A tryptophan near the C-terminus is the landmark of this site on a bacterial GIY-YIG nuclease family protein. It lies on a short helix beside a largely hydrophobic stretch of sheet, and the binder is a nanobody that spans both. All structures and binding effects here are computed, and none has been measured.

Target: MDGGLYLLLLRLDEPEEITVGRLGRFEFPSGYYIYVGRAKRGLYSRAARHRRGSKRPRWHIDYLRERADWVGVEVRFGQDGECELARKVAELPGAEELVPGFGSSDCGCRTHLFYFRKLPWEEM

Starting nanobody: QVQLQESGGGLVQAGGSLRLSCAASGRTISDYLMGWFRKAPGKEREFVAAIMPSGKLTYYADSVKGRFAFSRDNAKNTVYLQMNSLKPEDTAVYYCVARENFLKPPSDPGTYDYWGQGTQVTVSS

Backbone model:
């Protein structure tokens, strides 16, 4: 089993209105976005896919990645509990949930995407 | 395992410049947050600078902001610290550091997994 959890950090330089698949059209302010994801297999391959720019969208995050710059990724091999990790990110200083249901259709979490005007440790 | 090797330290007069290099081996640093810390005699380790994996976001201690420039070359598995307008108070052993996570303060030395051996920078008046 070569899967696990990951945190994806993106930066949007200008405010944009983005259609996120069938979820709807939302305003995305400039700033930082942390996305909580899981790969059942091929964790590094999944992380590498998000680093690539233009690609055919498969997940909600792909619509945002098309506009936002990749900043970094943190991987957690063999871990499960995507919703638990999402709740921990939601508790970080400055976290805002702009898009309900983003990446969380199969769980009880409101969203797996979190907006920050400044990186969380800068708010402290 | 990541091994970090600093180079480029030395003796320089106040107002001068030095460029520190940190070559990584063992693993590629493309997903790592990289940083520099320094230690002067009688002082605690001090955060100098950090750079995110993308290379597009950098952070500096107030004492060096505007004078130091941090950059990374992921293809060469190396990072650089350009130090300009050096002052005697910049005298220290400089350590290259690395970690994967980006949610903790870059200024906290306890959050870094890998540390280099250090390179001495001495700024004379």
């Amino acid at each position: 089993m070569d899967g696990g959890l990951y945190l994806l950090l993106l930066r949007l330089d200008e405010p944009e209105e983005i259609t996120v698949g069938r979820l709807g059209r939302f305003e995305f302010p400039s700033g930082y976005y942390i996305y909580v994801g899981r790969a059942k297999r091929g964790l590094y391959s999944r992380a590498a896919r998000h680093r690539r720019g233009s690609k055919r969208p498969r997940w909600h995050i792909d619509y945002l990645r098309e506009r936002a710059d990749w900043v970094g990724v943190e991987v957690r091999f063999g871990q499960d509990g995507e919703c638990e990790l999402a709740r921990k990110v939601a508790e970080l200083p400055g976290a805002e949930e702009l898009v309900p249901g983003f990446g969380s259709s199969d769980c009880g979490c409101r969203t797996h995407l979190f907006y920050f005007r400044k990186l969380p440790w800068e708010e402290m | 395992q990541v091994q970090l090797q600093e180079s480029g330290g030395g003796l320089v007069q106040a107002g001068g410049s030095l460029r520190l290099s940190c070559a990584a081996s063992g693993r590629t640093i493309s997903d790592y947050l990289m940083g520099w810390f320094r230690k002067a005699p009688g002082k605690e380790r001090e955060f100098v600078a950090a750079i995110m994996p993308s290379g597009k976001l950098t952070y500096y201690a107030d004492s060096v902001k505007g004078r130091f420039a941090f950059s990374r070359d992921n293809a060469k598995n190396t990072v650089y610290l350009q130090m300009n307008s050096l002052k005697p108070e910049d005298t220290a052993v400089y350590y290259c550091v690395a970690r994967e996570n980006f949610l903790k303060p870059p200024s906290d030395p306890g959050t870094y997994d890998y540390w280099g051996q250090g390179t001495q920078v001495t700024v004379s008046s």

Numbering runs sequentially along each chain, without an antibody scheme. Each mutant is made from the incumbent, the best design so far, and compared with it.

We begin in CDR2 with L57F, where the binder's leucine rests against target Arg11, Tyr32 and Val71. The mutant scores about level with the starting design, which stays. The ring keeps Arg11 and Val71 but gives up Tyr32, so extra hydrophobic bulk seems to buy nothing.

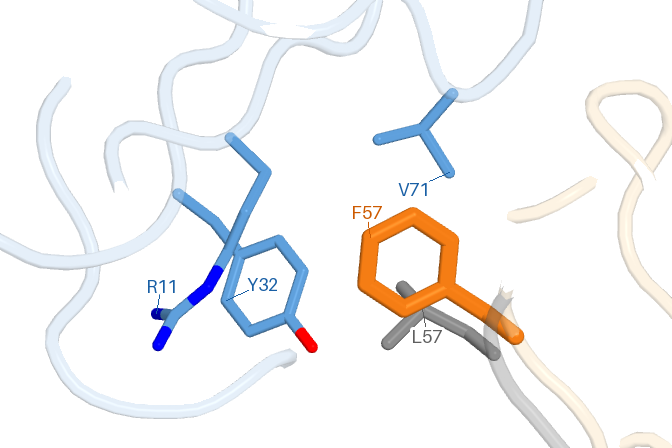
L57F beside target Arg11, Tyr32 and Val71, with the old side chain gray, the new one orange and target residues blue. These views use one predicted model apiece and draw its polar contacts as dashes; only those that persist from model to model count as bonds in the text.

L57Q+F102Y+L103Q alters that leucine and two CDR3 residues. Phe102 lies against target Leu7, Leu9, Val73 and Glu74, with a backbone hydrogen bond to Trp121, while Leu103 meets target Leu7 and Leu92. This mutant comes out far behind in the prediction and has no reliable docking. All three changes put polar groups on greasy surfaces, a plausible cause, though their shares cannot be separated.

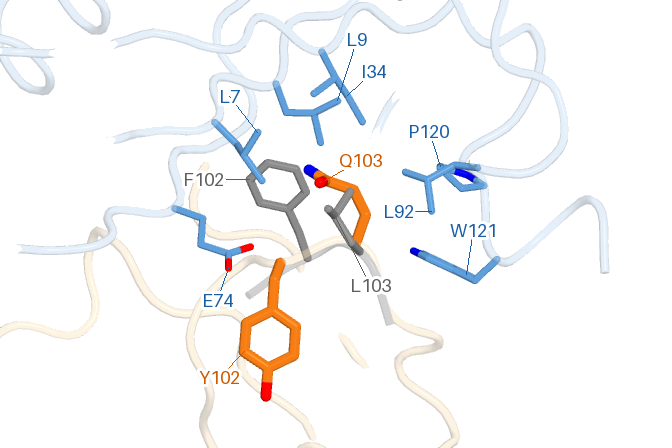
F102Y and L103Q laid onto the earlier pose, near target Leu7, Leu9, Leu92 and Trp121.

In P53I+E100Y+N101R, the outgoing proline sits on target Trp70 and Gly72, the glutamate grazes Val73 and Glu74, and the asparagine leans on Glu74. By the score it is greatly inferior. Its placement is too uncertain to read contacts from, although three larger side chains may simply crowd the sheet.

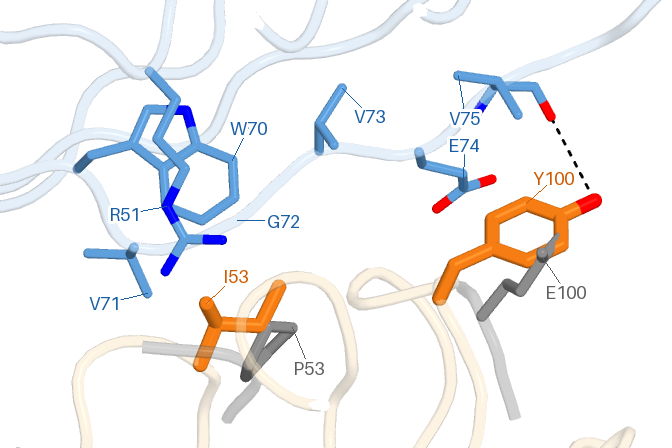
P53I and E100Y with target Trp70, Gly72, Val73 and Glu74.

S54L replaces a CDR2 serine that touches target Trp70 and Val71 and makes a main-chain hydrogen bond with the latter. It scores below the incumbent, again without a trustworthy pose. Where two backbones approach so closely, leucine probably takes too much room.

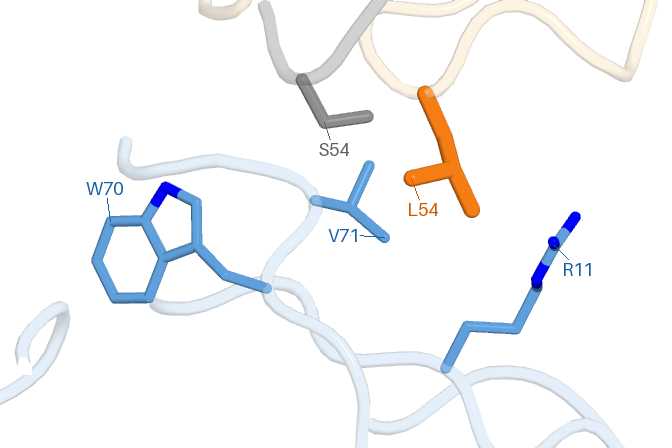
S54L next to target Arg11, Trp70 and Val71.

Over in CDR1, D31Y changes an aspartate that forms a salt bridge with target Arg51. The mutant comes out ahead in the prediction and becomes the incumbent. Tyrosine settles on target Trp70 and Val73, and covering that nonpolar surface is apparently worth more than the ion pair.

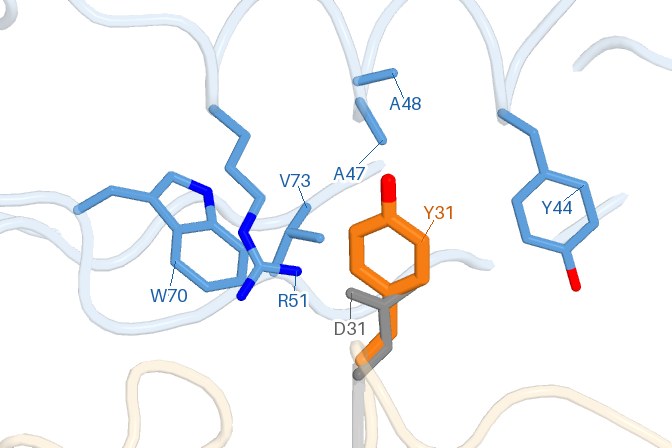
D31Y among target Tyr44, Arg51, Trp70 and Val73.

L57R revisits the binder leucine, which now contacts target Tyr32 and Val71. The result is inferior by the score. Arginine hydrogen-bonds to Tyr32 and pairs with target Glu122, but it leaves Val71 and brings its charge close to target Arg11. In this setting, those costs may outweigh the new bonds.

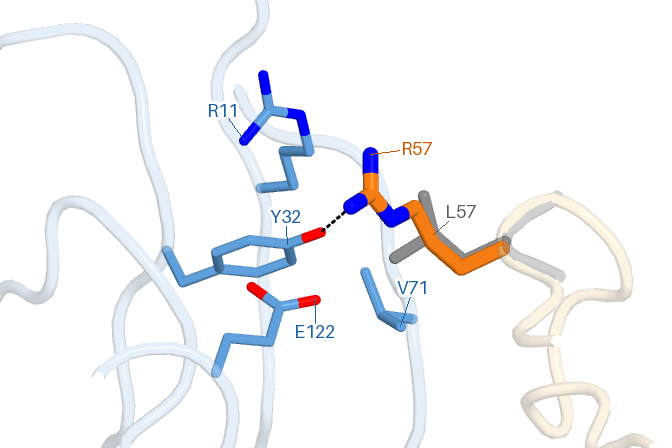
L57R with target Arg11, Tyr32, Val71 and Glu122.

Y59S swaps out a CDR2 ring that lies against target Trp121. The prediction puts this mutant behind. Serine makes no lasting contact, and although binder Met52 now meets Trp121, binder Phe102 loses its hydrogen bond there. Binder Lys56 also parts from target Asp69, and binder Leu57 from target Val71, suggesting that the ring braces its neighbors.

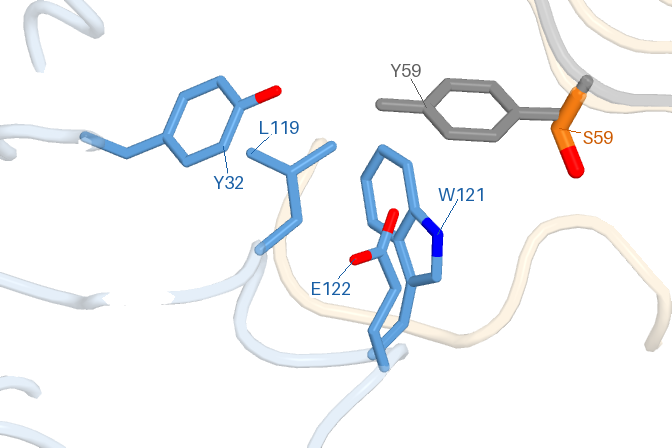
Y59S near target Trp121 and Glu122.

P106V addresses a CDR3 proline that also rests on target Trp121. It scores far below the incumbent. Valine still reaches the tryptophan, but binder Pro105 shifts from there to target Met124, and binder Phe102 trades its hydrogen bond to Trp121 for simple packing. The proline probably matters for holding the loop's shape.

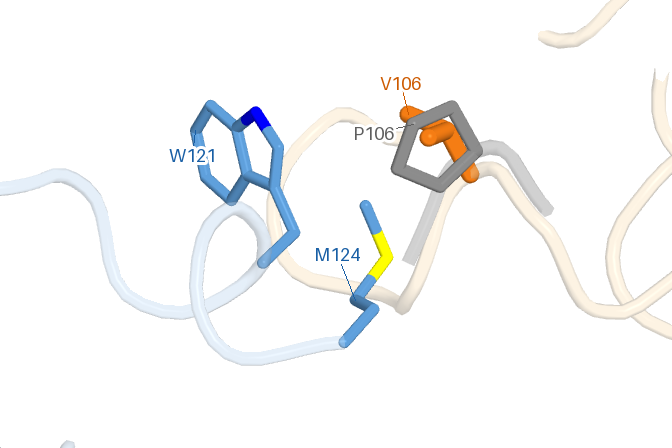
P106V beside target Trp121 and Met124.

Y31D+M52S+E100N changes the tyrosine on target Trp70 and Val73, a methionine on Val71, and the glutamate skimming Glu74 and Val75. This combination is much inferior by the score. The Arg51 salt bridge returns and the asparagine bonds to the backbone of Val73 and Val75, but the ring's packing is gone and the serine hardly reaches Val71. Lost nonpolar contact is the likely cost.

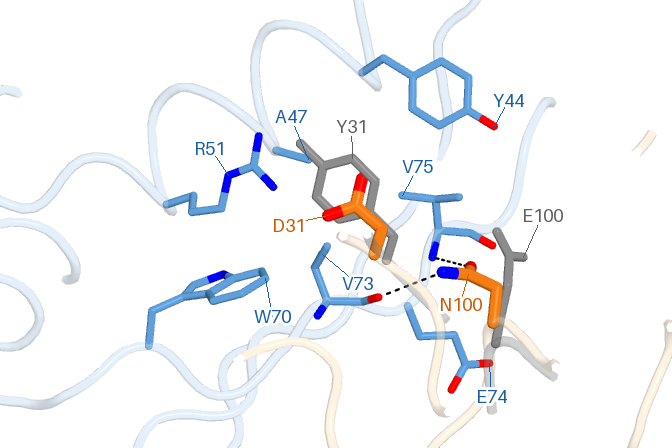
Y31D and E100N with target Arg51, Trp70, Val73 and Val75.

S30P+Y31F+N101R involves a serine with a backbone hydrogen bond to target Arg51, the same tyrosine, and the asparagine against Glu74. It comes out roughly even in the prediction, so the incumbent stays. Phenylalanine keeps Trp70 and Val73 and adds target Tyr44, Ala47 and Ala48, while proline forfeits the Arg51 bond. The arginine pairs with Glu74 but approaches target Arg76, so gains and losses may cancel.

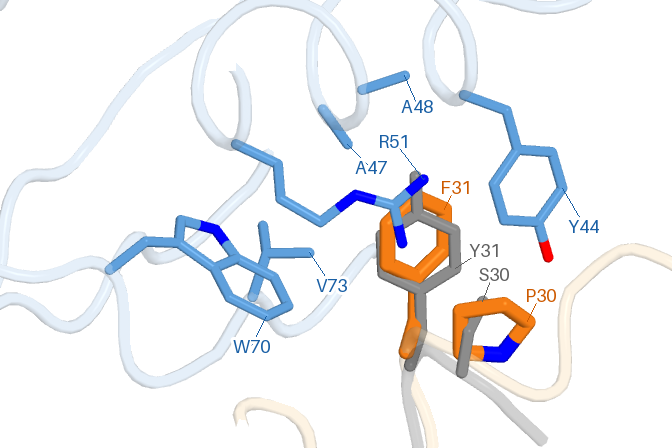
S30P and Y31F among target Tyr44, Ala47, Ala48, Arg51, Trp70 and Val73.

Next, S54Y+K104M+P106I takes the serine beside target Trp70 and Val71, a lysine that just brushes Trp121, and the proline on Trp121. The mutant falls far behind in the prediction, with no dependable binding mode. That fits the earlier setbacks at binder positions 54 and 106, without singling out either.

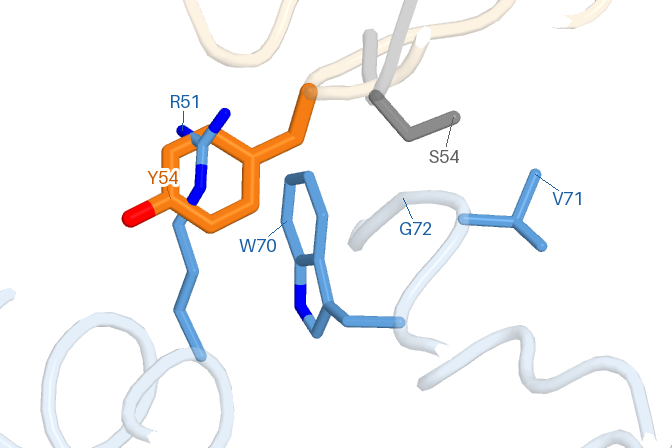
S54Y laid onto the earlier pose, by target Trp70, Val71 and Gly72.

Y31H+F102Y+K104E changes that lysine, the tyrosine on target Trp70 and Val73, and the phenylalanine nestled among target Leu7, Leu9, Ile34, Val73 and Glu74. It scores well below the incumbent. Histidine holds only Val73, and the glutamate remains peripheral. Binder Tyr102 bonds to the backbone of Leu7 and Leu9 but loses Ile34 and the Trp121 hydrogen bond. The pocket may dislike a hydroxyl, though that change is never tested alone.

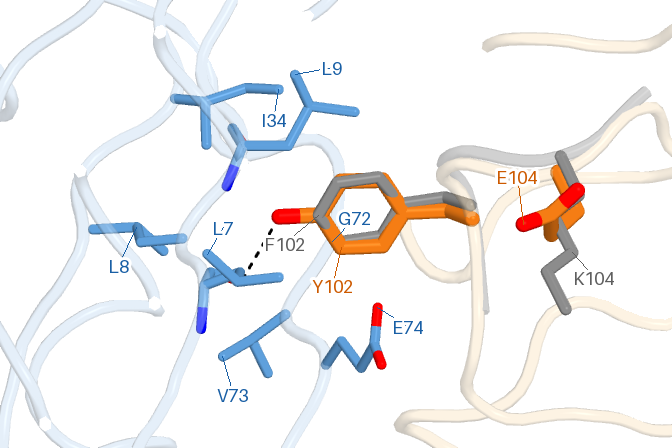
F102Y and K104E with target Leu7, Leu9, Ile34, Val73 and Glu74.

With S30N+N101I+K104L, the departing residues are the serine bonded to target Arg51, the asparagine on Glu74 and the lysine at the fringe of Trp121. By the score, the mutant is far inferior. The Arg51 bond gives way to packing, the other two contacts look much as before, and binder Tyr59 gains a hydrogen bond to target Glu122. These contacts do not explain so large a drop.

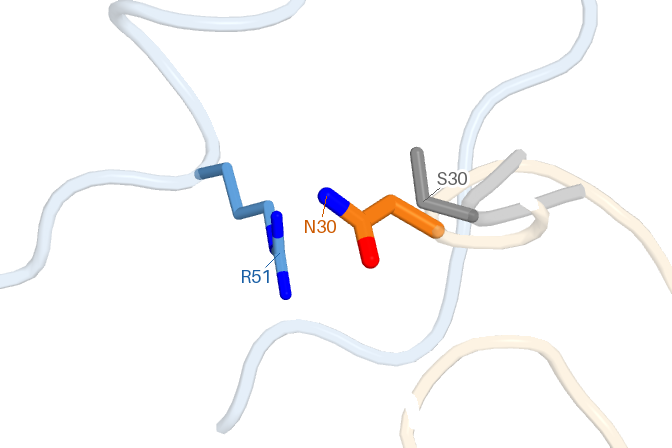
S30N against target Arg51.

E100Q alters only the CDR3 glutamate that lightly touches target Glu74 and Val75. It scores above the incumbent and takes its place. Glutamine hydrogen-bonds to the backbone of Val75. The amide can donate a bond where the carboxylate could not, and removing a negative charge beside Glu74 probably helps too.

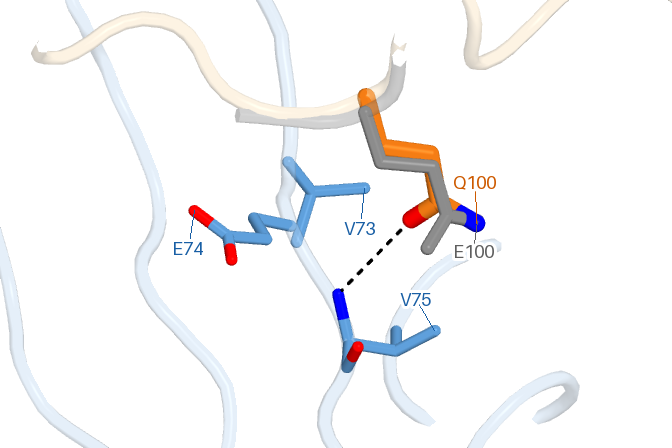
E100Q alongside target Val73, Glu74 and Val75.

P53S exchanges the CDR2 proline lying on target Trp70 and Gly72. This one comes out behind in the prediction. The new serine bonds to the backbone of target Val71, but the proline's packing disappears, and binder Tyr31 moves off Trp70 toward target Tyr44 and Ala47. Covering Trp70 seems more valuable than the added bond.

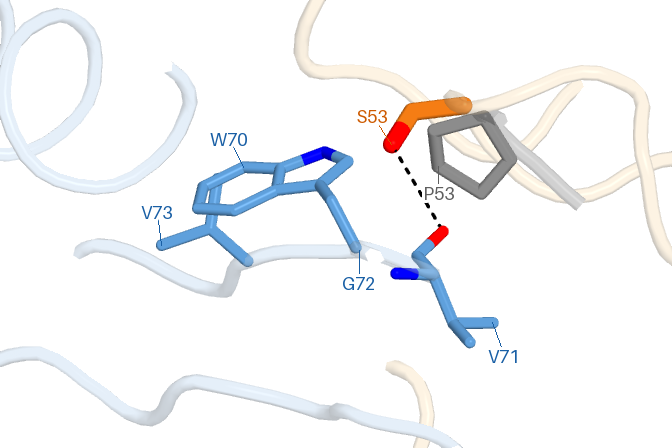
P53S with target Trp70, Val71 and Gly72.

T28S+S54T+L57R combines changes at a CDR1 threonine with no stable contact, the serine on target Trp70 and Val71, and the leucine on Tyr32 and Val71. The mutant is superior by the score and is kept. Binder Ser28 stays clear of the target, and binder Thr54 packs on Trp70 and Val71 without the main-chain bond. Binder Arg57 again engages Tyr32 and Glu122, now with no close approach to Arg11, and binder Tyr59 also bonds to Glu122. Since L57R alone lost ground on an earlier incumbent, context evidently matters. The loop may sit differently, but no one change can take the credit.

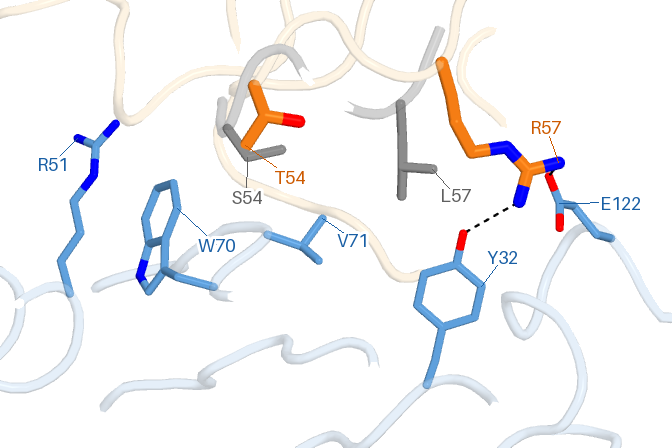
S54T and L57R with target Tyr32, Trp70, Val71 and Glu122.

That design is the overall best, carrying T28S+D31Y+S54T+L57R+E100Q. It scores far above the start, with a confidently modelled interface.

Final nanobody: QVQLQESGGGLVQAGGSLRLSCAASGRSISYYLMGWFRKAPGKEREFVAAIMPTGKRTYYADSVKGRFAFSRDNAKNTVYLQMNSLKPEDTAVYYCVARQNFLKPPSDPGTYDYWGQGTQVTVSS

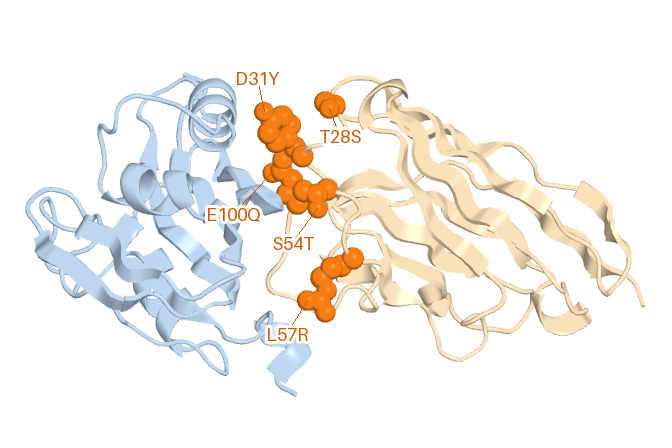
The final complex, with the target pale blue, the binder pale orange and side chains that differ from the start as orange spheres.

The predictions favor a binder that covers this target's nonpolar surfaces. Around target Trp121, that means a ring at binder position 59 and prolines at 105 and 106, with direct evidence for 59 and 106. The patch formed by target Leu7, Leu9, Ile34 and Leu92 appears to want the hydrophobic Phe102 and Leu103 of the binder. Target Trp70 is best served by an aromatic residue at binder position 31, proline at 53 and a small residue at 54.

At the margins, the predictions favor glutamine at binder position 100 for the backbone of target Val75. Arginine at 57 suits target Tyr32 and Glu122 only in the right company, apparently when it stays clear of Arg11. They argue against bulk at 54, replacing the prolines at 53 and 106, an acid beside target Glu74, and giving up good packing for a new hydrogen bond or salt bridge.